# Reshaping a minibinder for a GFA family protein

Let's begin with a tryptophan. It sits on a strand of our target, a GFA family protein from Ilumatobacter sp., and offers a binder its broad aromatic ring.

Here is the target: MTGTTDAAVTNGSCMCREIRFQVTGPIRNVLQCHCVRCRKFTGNFTATSGAPSSSISFESNTTLKWFHPADDANVMYGFCATCGSSMFWRLLDADDGHWSIHAGAFDDAVGLSTEAIWYADHAAEYTALDPAPPH

And here is our starting minibinder, 63 residues long: QLHLGDSSNHRYIKRLARYFAENGMTSKFLDSEQLHLLRHEGITKKQFDELIEEYKEEIRREQ

Predicted starting complex, target first:
Amino acid sequence: MTGTTDAAVTNGSCMCREIRFQVTGPIRNVLQCHCVRCRKFTGNFTATSGAPSSSISFESNTTLKWFHPADDANVMYGFCATCGSSMFWRLLDADDGHWSIHAGAFDDAVGLSTEAIWYADHAAEYTALDPAPPH
Amino acid sequence: QLHLGDSSNHRYIKRLARYFAENGMTSKFLDSEQLHLLRHEGITKKQFDELIEEYKEEIRREQ
Repeated sequence: MTGTTDAAVTNGSCMCREIRFQVTGPIRNVLQCHCVRCRKFTGNFTATSGAPSSSISFESNTTLKWFHPADDANVMYGFCATCGSSMFWRLLDADDGHWSIHAGAFDDAVGLSTEAIWYADHAAEYTALDPAPPH
Repeated sequence: QLHLGDSSNHRYIKRLARYFAENGMTSKFLDSEQLHLLRHEGITKKQFDELIEEYKEEIRREQ
């Protein structure tokens, strides 16, 4: 389920670049989530890669803010407070420190593919879904 | 025995369990996103481990 090699270095940023980060090592292929919260957070759906938090380093994160949904205190949505870019998702109580990273935040193409679509039955009526992944 | 349907979430969970079976992994290798999904689907780590074992048997029979 890894999308890149152990030696990979992947750079990312928000629209205004006040958040700039680097992921060292493997990142997973993309998961789409069409649940209502993901649709509200992005205005569409989420498409995330992911990595352990220990693999993520920030050159700058001064505008990074986290939103807790009222109905799920453990879920955190990360965004840039200046430009509004939707950047990250994580669980507050996760032992592995794993973060979902919105793949659109990566600065360059990294060879990722969509490996799964979650909550496809909640997709907006105007969204054309890709064919289901094999198997 | 855990019986999953054909929803996109259930299809992903089945594919994940088979991948874990193929690679000798257990529920301890689930990341926080995967754990979150299982929780929302009402599936415990123990149930997921049982599904992995079912796939290991299936894989062995296919050889």

That tryptophan is the target's Trp118. The binder's first helix lies along target residues 115 to 120, while its second reaches Trp118 and the target's Trp89, Leu91 and His98. Every structure and binding effect here comes from computation, with nothing measured. We mutate only the binder, and compare each mutant with the parent, our best design so far.

## Glutamate 33 to glutamine, histidine 40 to glutamine

The predicted effect on binding is favorable. In helix 2, Glu33 forms a salt bridge with the target's Arg28. Gln33 gives that up, keeps the target's Trp89 and Ser100, and adds Trp118; a neutral amide may sit more comfortably among aromatic rings. Position 40 only grazes the target either way. We carry both mutations forward.

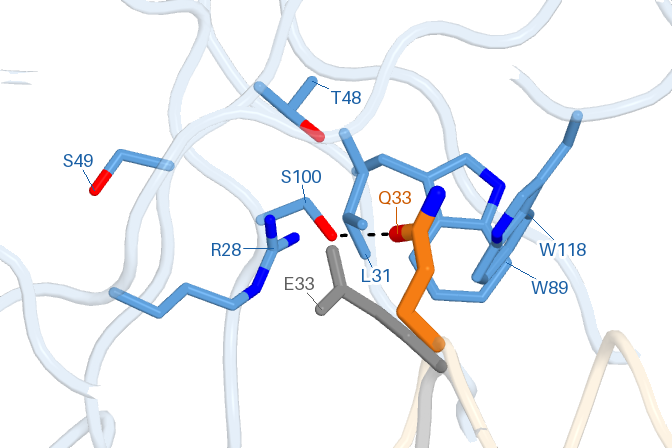
Glutamate 33 to glutamine near Arg28, Trp89 and Trp118, with the old side chain gray, the new one orange and target residues blue. Dashes in these pictures mark polar contacts in a single prediction; the text goes by what most predictions agree on, which may be fewer bonds.

## Tyrosine 12 to lysine, glutamine 33 to arginine

With these mutations, predicted binding is far worse. In the parent, Tyr12 of helix 1 rests against the target's Ala116 and Trp118. Both new side chains bring positive charge toward aromatic surfaces, but no reliable complex emerges to show which is responsible.

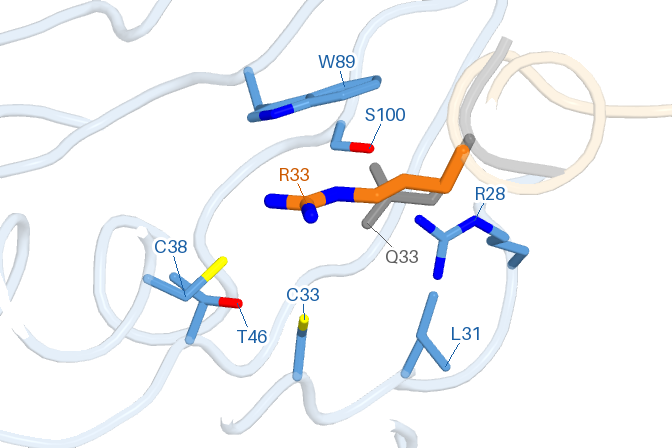
Glutamine 33 to arginine, with the target's Arg28, Leu31 and Trp89.

## Asparagine 9 to glutamine, leucine 37 to asparagine

This mutant should bind much less avidly than the parent, and its placement is uncertain. The parent's Asn9 hydrogen-bonds to the backbone of target Tyr119, while Leu37 leans on target Trp118. Putting a polar amide against that ring may be costly.

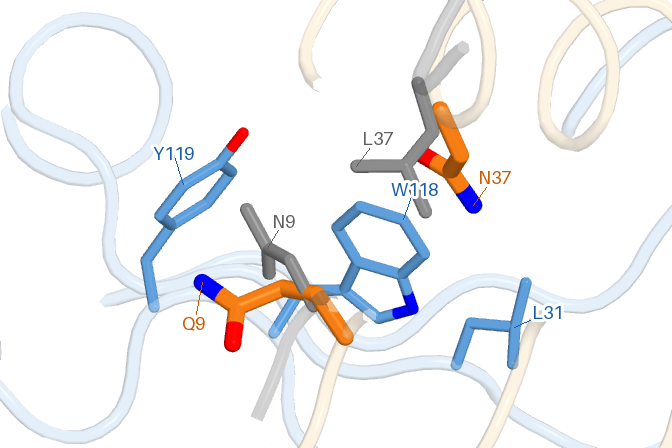
Asparagine 9 to glutamine and leucine 37 to asparagine, with the target's Trp118 and Tyr119.

## Tyrosine 12 to aspartate, aspartate 31 to phenylalanine

A binder with these changes is expected to hold the target far more weakly. Position 12 trades a ring for a carboxylate, and the loop's Asp31, which touches target His98, becomes bulky and hydrophobic. Without a dependable model, we cannot separate their effects.

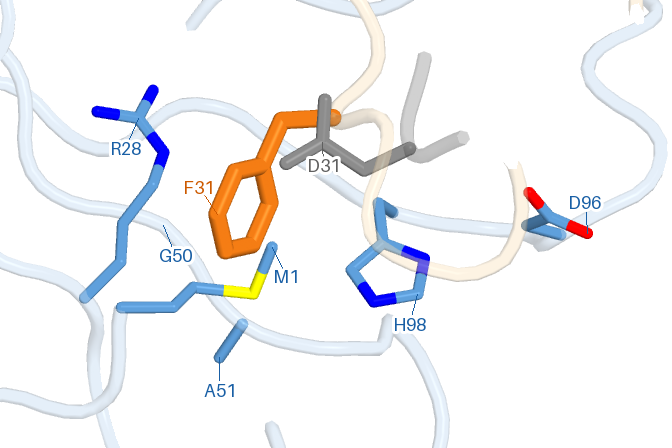
Aspartate 31 to phenylalanine, with the target's Arg28, Asp96 and His98.

## Glutamine 33 to glutamate, histidine 36 to arginine

The computed effect is strongly unfavorable. Glu33 restores the salt bridge to target Arg28. Arg36 stays on target Trp89 and pairs with target Asp72, but also approaches the target's Arg37. That repulsion, along with contacts lost by binder Asp31 and Ser32, may outweigh the salt bridges.

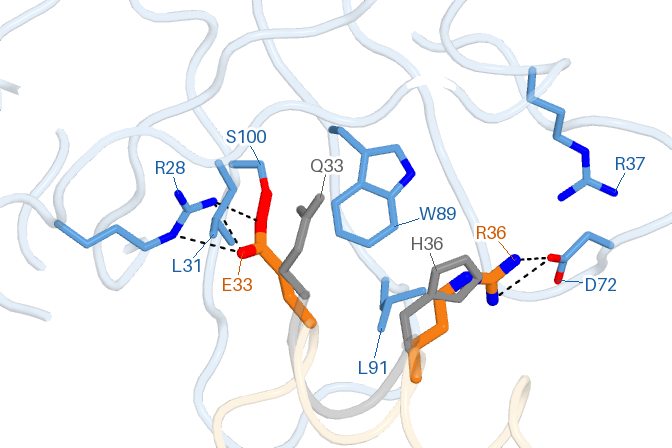
Glutamine 33 to glutamate and histidine 36 to arginine, with the target's Arg28, Arg37 and Asp72.

## Serine 32 to aspartate, glutamine 33 to lysine

Here, predicted binding is essentially unaffected. Asp32 loses serine's hydrogen bonds to target Asp96 but bonds to the backbone of target Leu91 and His98. Lys33 keeps both target tryptophans and drops the bond to target Ser100. Gains and losses may cancel, and the parent stays.

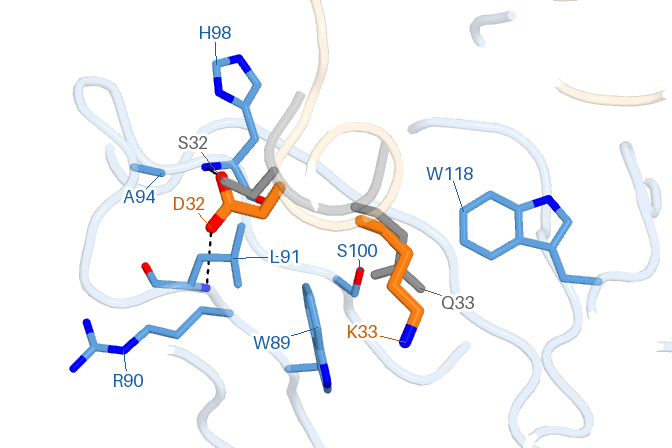
Serine 32 to aspartate and glutamine 33 to lysine, with the target's Trp89, Leu91 and His98.

## Asparagine 9 to methionine, tyrosine 19 to valine

This mutant should bind far less avidly. Met9 touches the target's Trp118 and Tyr119, but its side chain cannot replace asparagine's hydrogen bond. Notice that binder Ser8 also loses its bonds to the target backbone. Further along helix 1, Val19 no longer reaches target Met1.

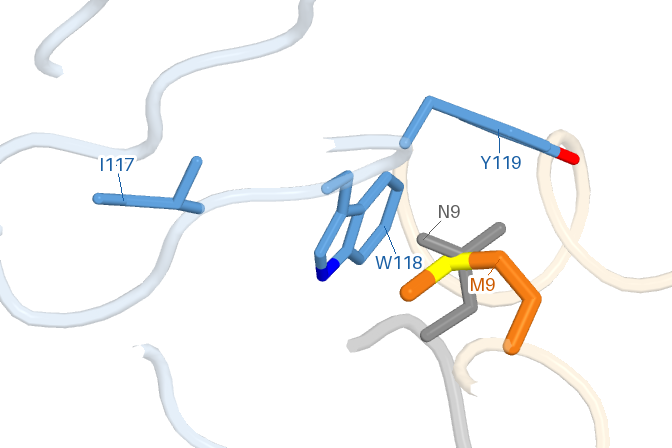
Asparagine 9 to methionine, with the target's Ile117, Trp118 and Tyr119.

## Asparagine 9 to glutamine, leucine 16 to phenylalanine

We expect this binder to hold on less tightly than the parent. Gln9 preserves the hydrogen bond to target Tyr119. Leu16 only brushes target Met1, and Phe16 finds no steady partner. The contacts don't really explain the decline.

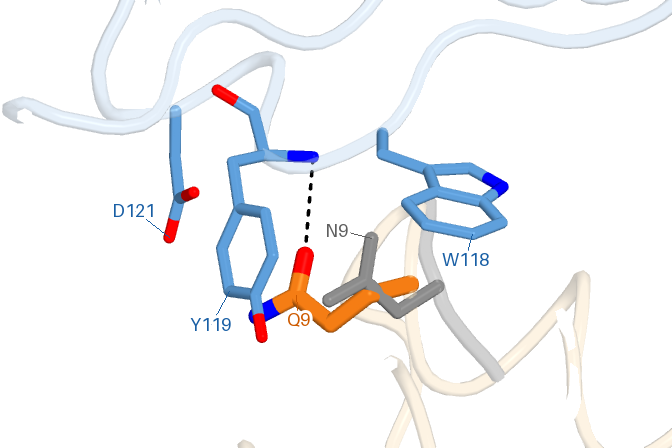
Asparagine 9 to glutamine, with the target's Trp118, Tyr119 and Asp121.

## Tyrosine 12 to tryptophan, histidine 36 to aspartate

The predicted effect is a large loss, with no trustworthy bound arrangement. The bigger ring at 12 might crowd target Trp118, or a carboxylate at 36 might poorly suit target Trp89, where histidine rests. Both remain guesses.

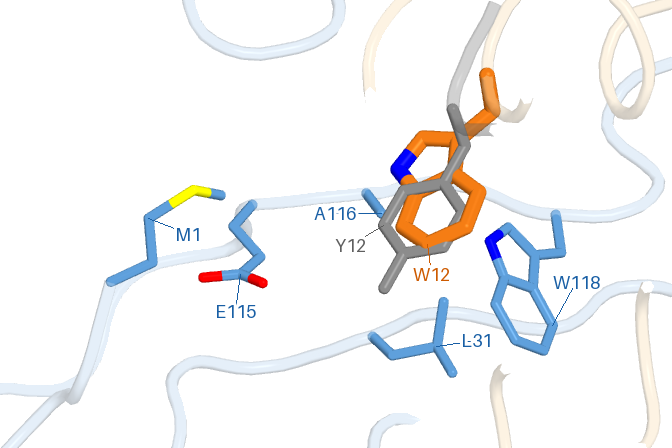
Tyrosine 12 to tryptophan, with the target's Ala116 and Trp118.

## Arginine 15 to leucine, arginine 39 to leucine

With these leucines, modelled binding is much worse. Arg15 in helix 1 hydrogen-bonds to the backbone of target Glu115, and Arg39 in helix 2 pairs with target Asp93. Leucine can do neither job, and both positions lose steady contact.

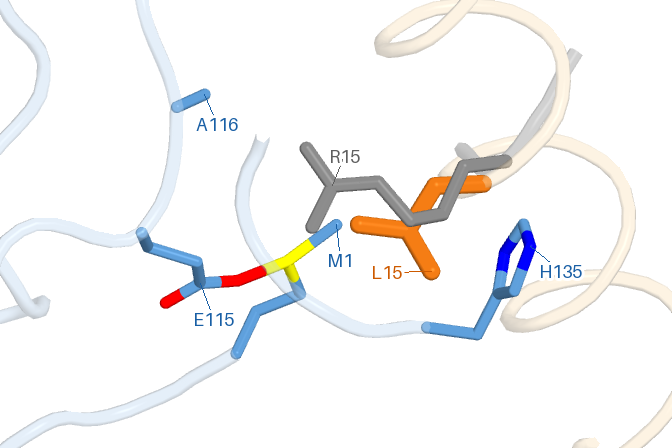
Arginine 15 to leucine, with the target's Glu115 and Ala116.

## Tyrosine 12 to valine, leucine 16 to tyrosine

This mutant should bind more avidly than the parent. Val12 keeps contact with target Trp118. One turn along, Tyr16 covers the target's Ala116 and Trp118 and hydrogen-bonds to its Glu115. The smaller valine plausibly makes room for that ring. Binder Ile13 also reaches the tryptophan, Ser8 shifts its bonding toward target Asp121, and Arg39 loses its salt bridge. This becomes the parent.

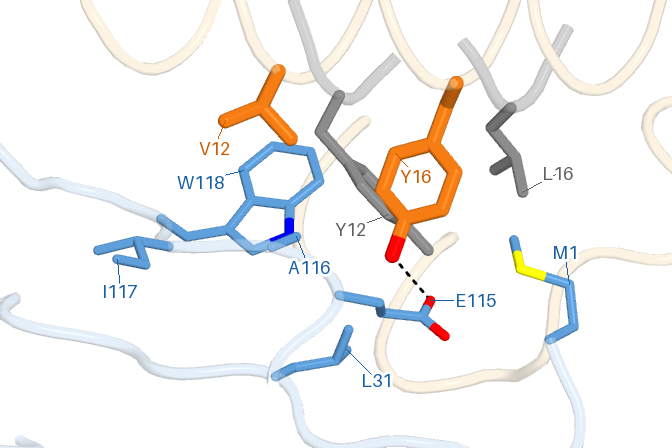
Tyrosine 12 to valine and leucine 16 to tyrosine, with the target's Glu115, Ala116 and Trp118.

## Tyrosine 16 to methionine, leucine 37 to alanine

This binder is expected to bind less avidly. Both new residues still touch target Trp118, but Met16 loses the target's Glu115 and Ala116, and Ala37 loses its Tyr119. Thinner packing and the missing hydroxyl are likely causes.

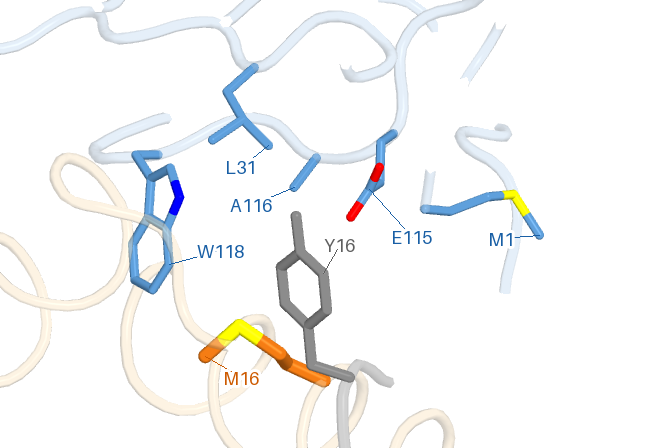
Tyrosine 16 to methionine, with the target's Glu115, Ala116 and Trp118.

## Glutamate 41 to glutamine, isoleucine 43 to valine

The computed effect is favorable. Glu41, late in helix 2, scarcely meets target Tyr119, whereas Gln41 hydrogen-bonds to it. Loop position 43 makes no steady contact either way. The amide is the likelier contributor, though we haven't isolated it, and both mutations go forward.

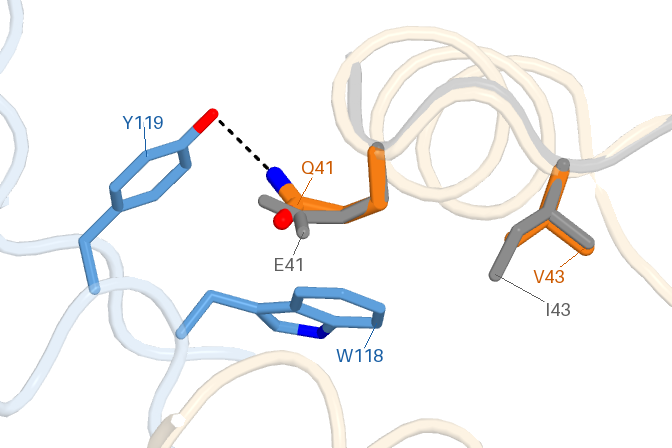
Glutamate 41 to glutamine and isoleucine 43 to valine, with the target's Trp118 and Tyr119.

## Glutamine 33 to glutamate, histidine 36 to lysine

With this pair, predicted binding is far worse, and no convincing complex forms. In the current parent, Gln33 hydrogen-bonds to the target's Arg28, Thr48 and Ser100, while His36 lies against its Trp89 and Leu91. Once again, glutamate at 33 with a long cation at 36 fares poorly.

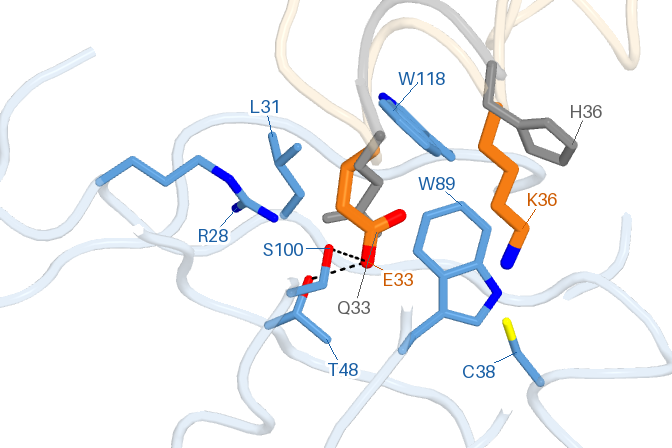
Glutamine 33 to glutamate and histidine 36 to lysine, with the target's Arg28, Thr48 and Trp89.

## Serine 32 to tyrosine, glutamine 34 to histidine

This mutant should bind less avidly. Tyr32 spreads across the target's Leu91 to His98 region but loses the hydrogen bonds to Asp96 there. His34 keeps glutamine's bond to target Glu115. Binder Gln33 and His36 both shed packing, perhaps displaced by the added bulk.

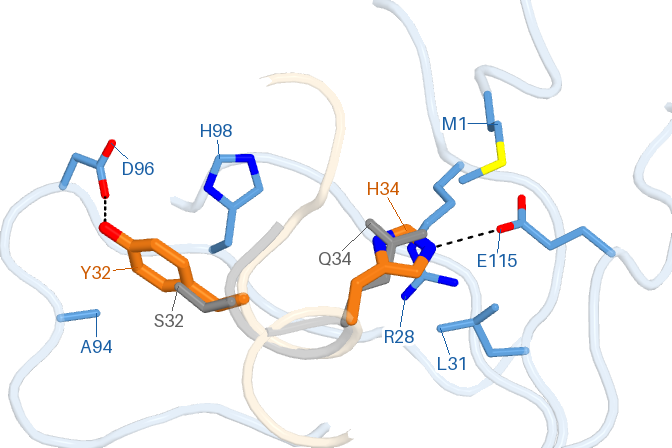
Serine 32 to tyrosine and glutamine 34 to histidine, with the target's Asp96, His98 and Glu115.

## Glutamate 22 to lysine, histidine 36 to methionine

This binder should bind about as avidly as the parent. Position 22 has no steady target partner with either charge. Met36 keeps the target's Trp89 and Leu91 and adds its Val75, suggesting that uncharged packing suffices here. We keep the parent.

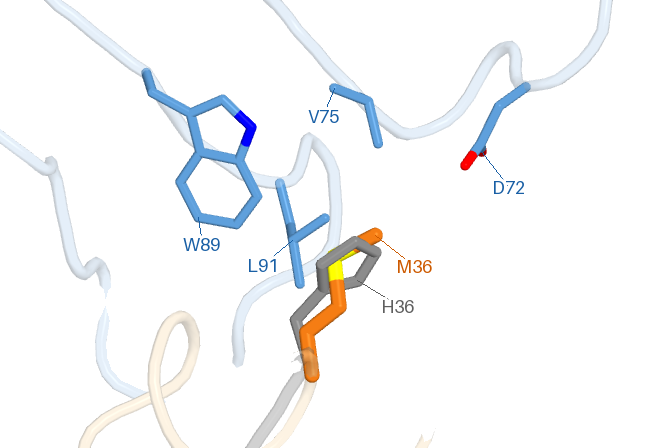
Histidine 36 to methionine, with the target's Val75, Trp89 and Leu91.

## What this target wants

Our best design has Val12, Tyr16, Gln33, Gln40, Gln41 and Val43. It is predicted to bind far better than the start, with a confidently modelled interface.

Here is its sequence: QLHLGDSSNHRVIKRYARYFAENGMTSKFLDSQQLHLLRQQGVTKKQFDELIEEYKEEIRREQ

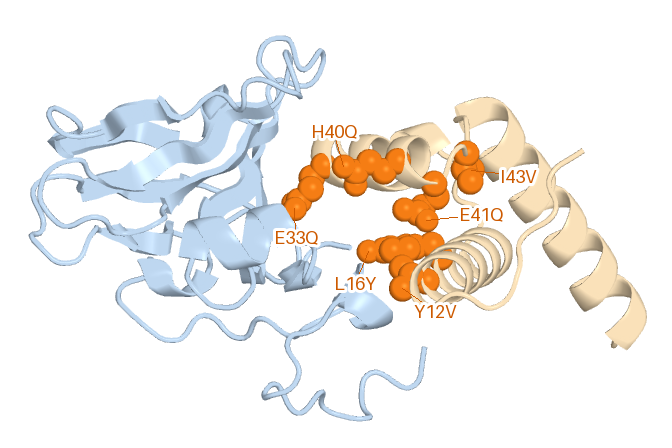
The final complex, with the target pale blue, the binder pale orange and side chains that differ from the start as orange spheres.

So we return to the target's Trp118. The predictions favor surrounding it with the binder's Val12, Ile13, Tyr16 and Leu37, with the tyrosine also bonding to target Glu115. They favor polar partners along the neighboring target backbone, supplied by Ser8, Asn9 and Arg15, and glutamines at 40 and 41 for target Tyr119.

Around target Trp89, they favor a small polar residue at binder position 32, glutamine at 33, and histidine or methionine at 36.

Since every mutation comes paired, the warnings are tentative. The predictions argue against charge at binder positions 12 and 36, bulk at 32, shrinking Leu37, and stripping hydrogen-bonding groups from 9, 15 or 16. At this partly aromatic site, an added salt bridge does not guarantee better predicted binding.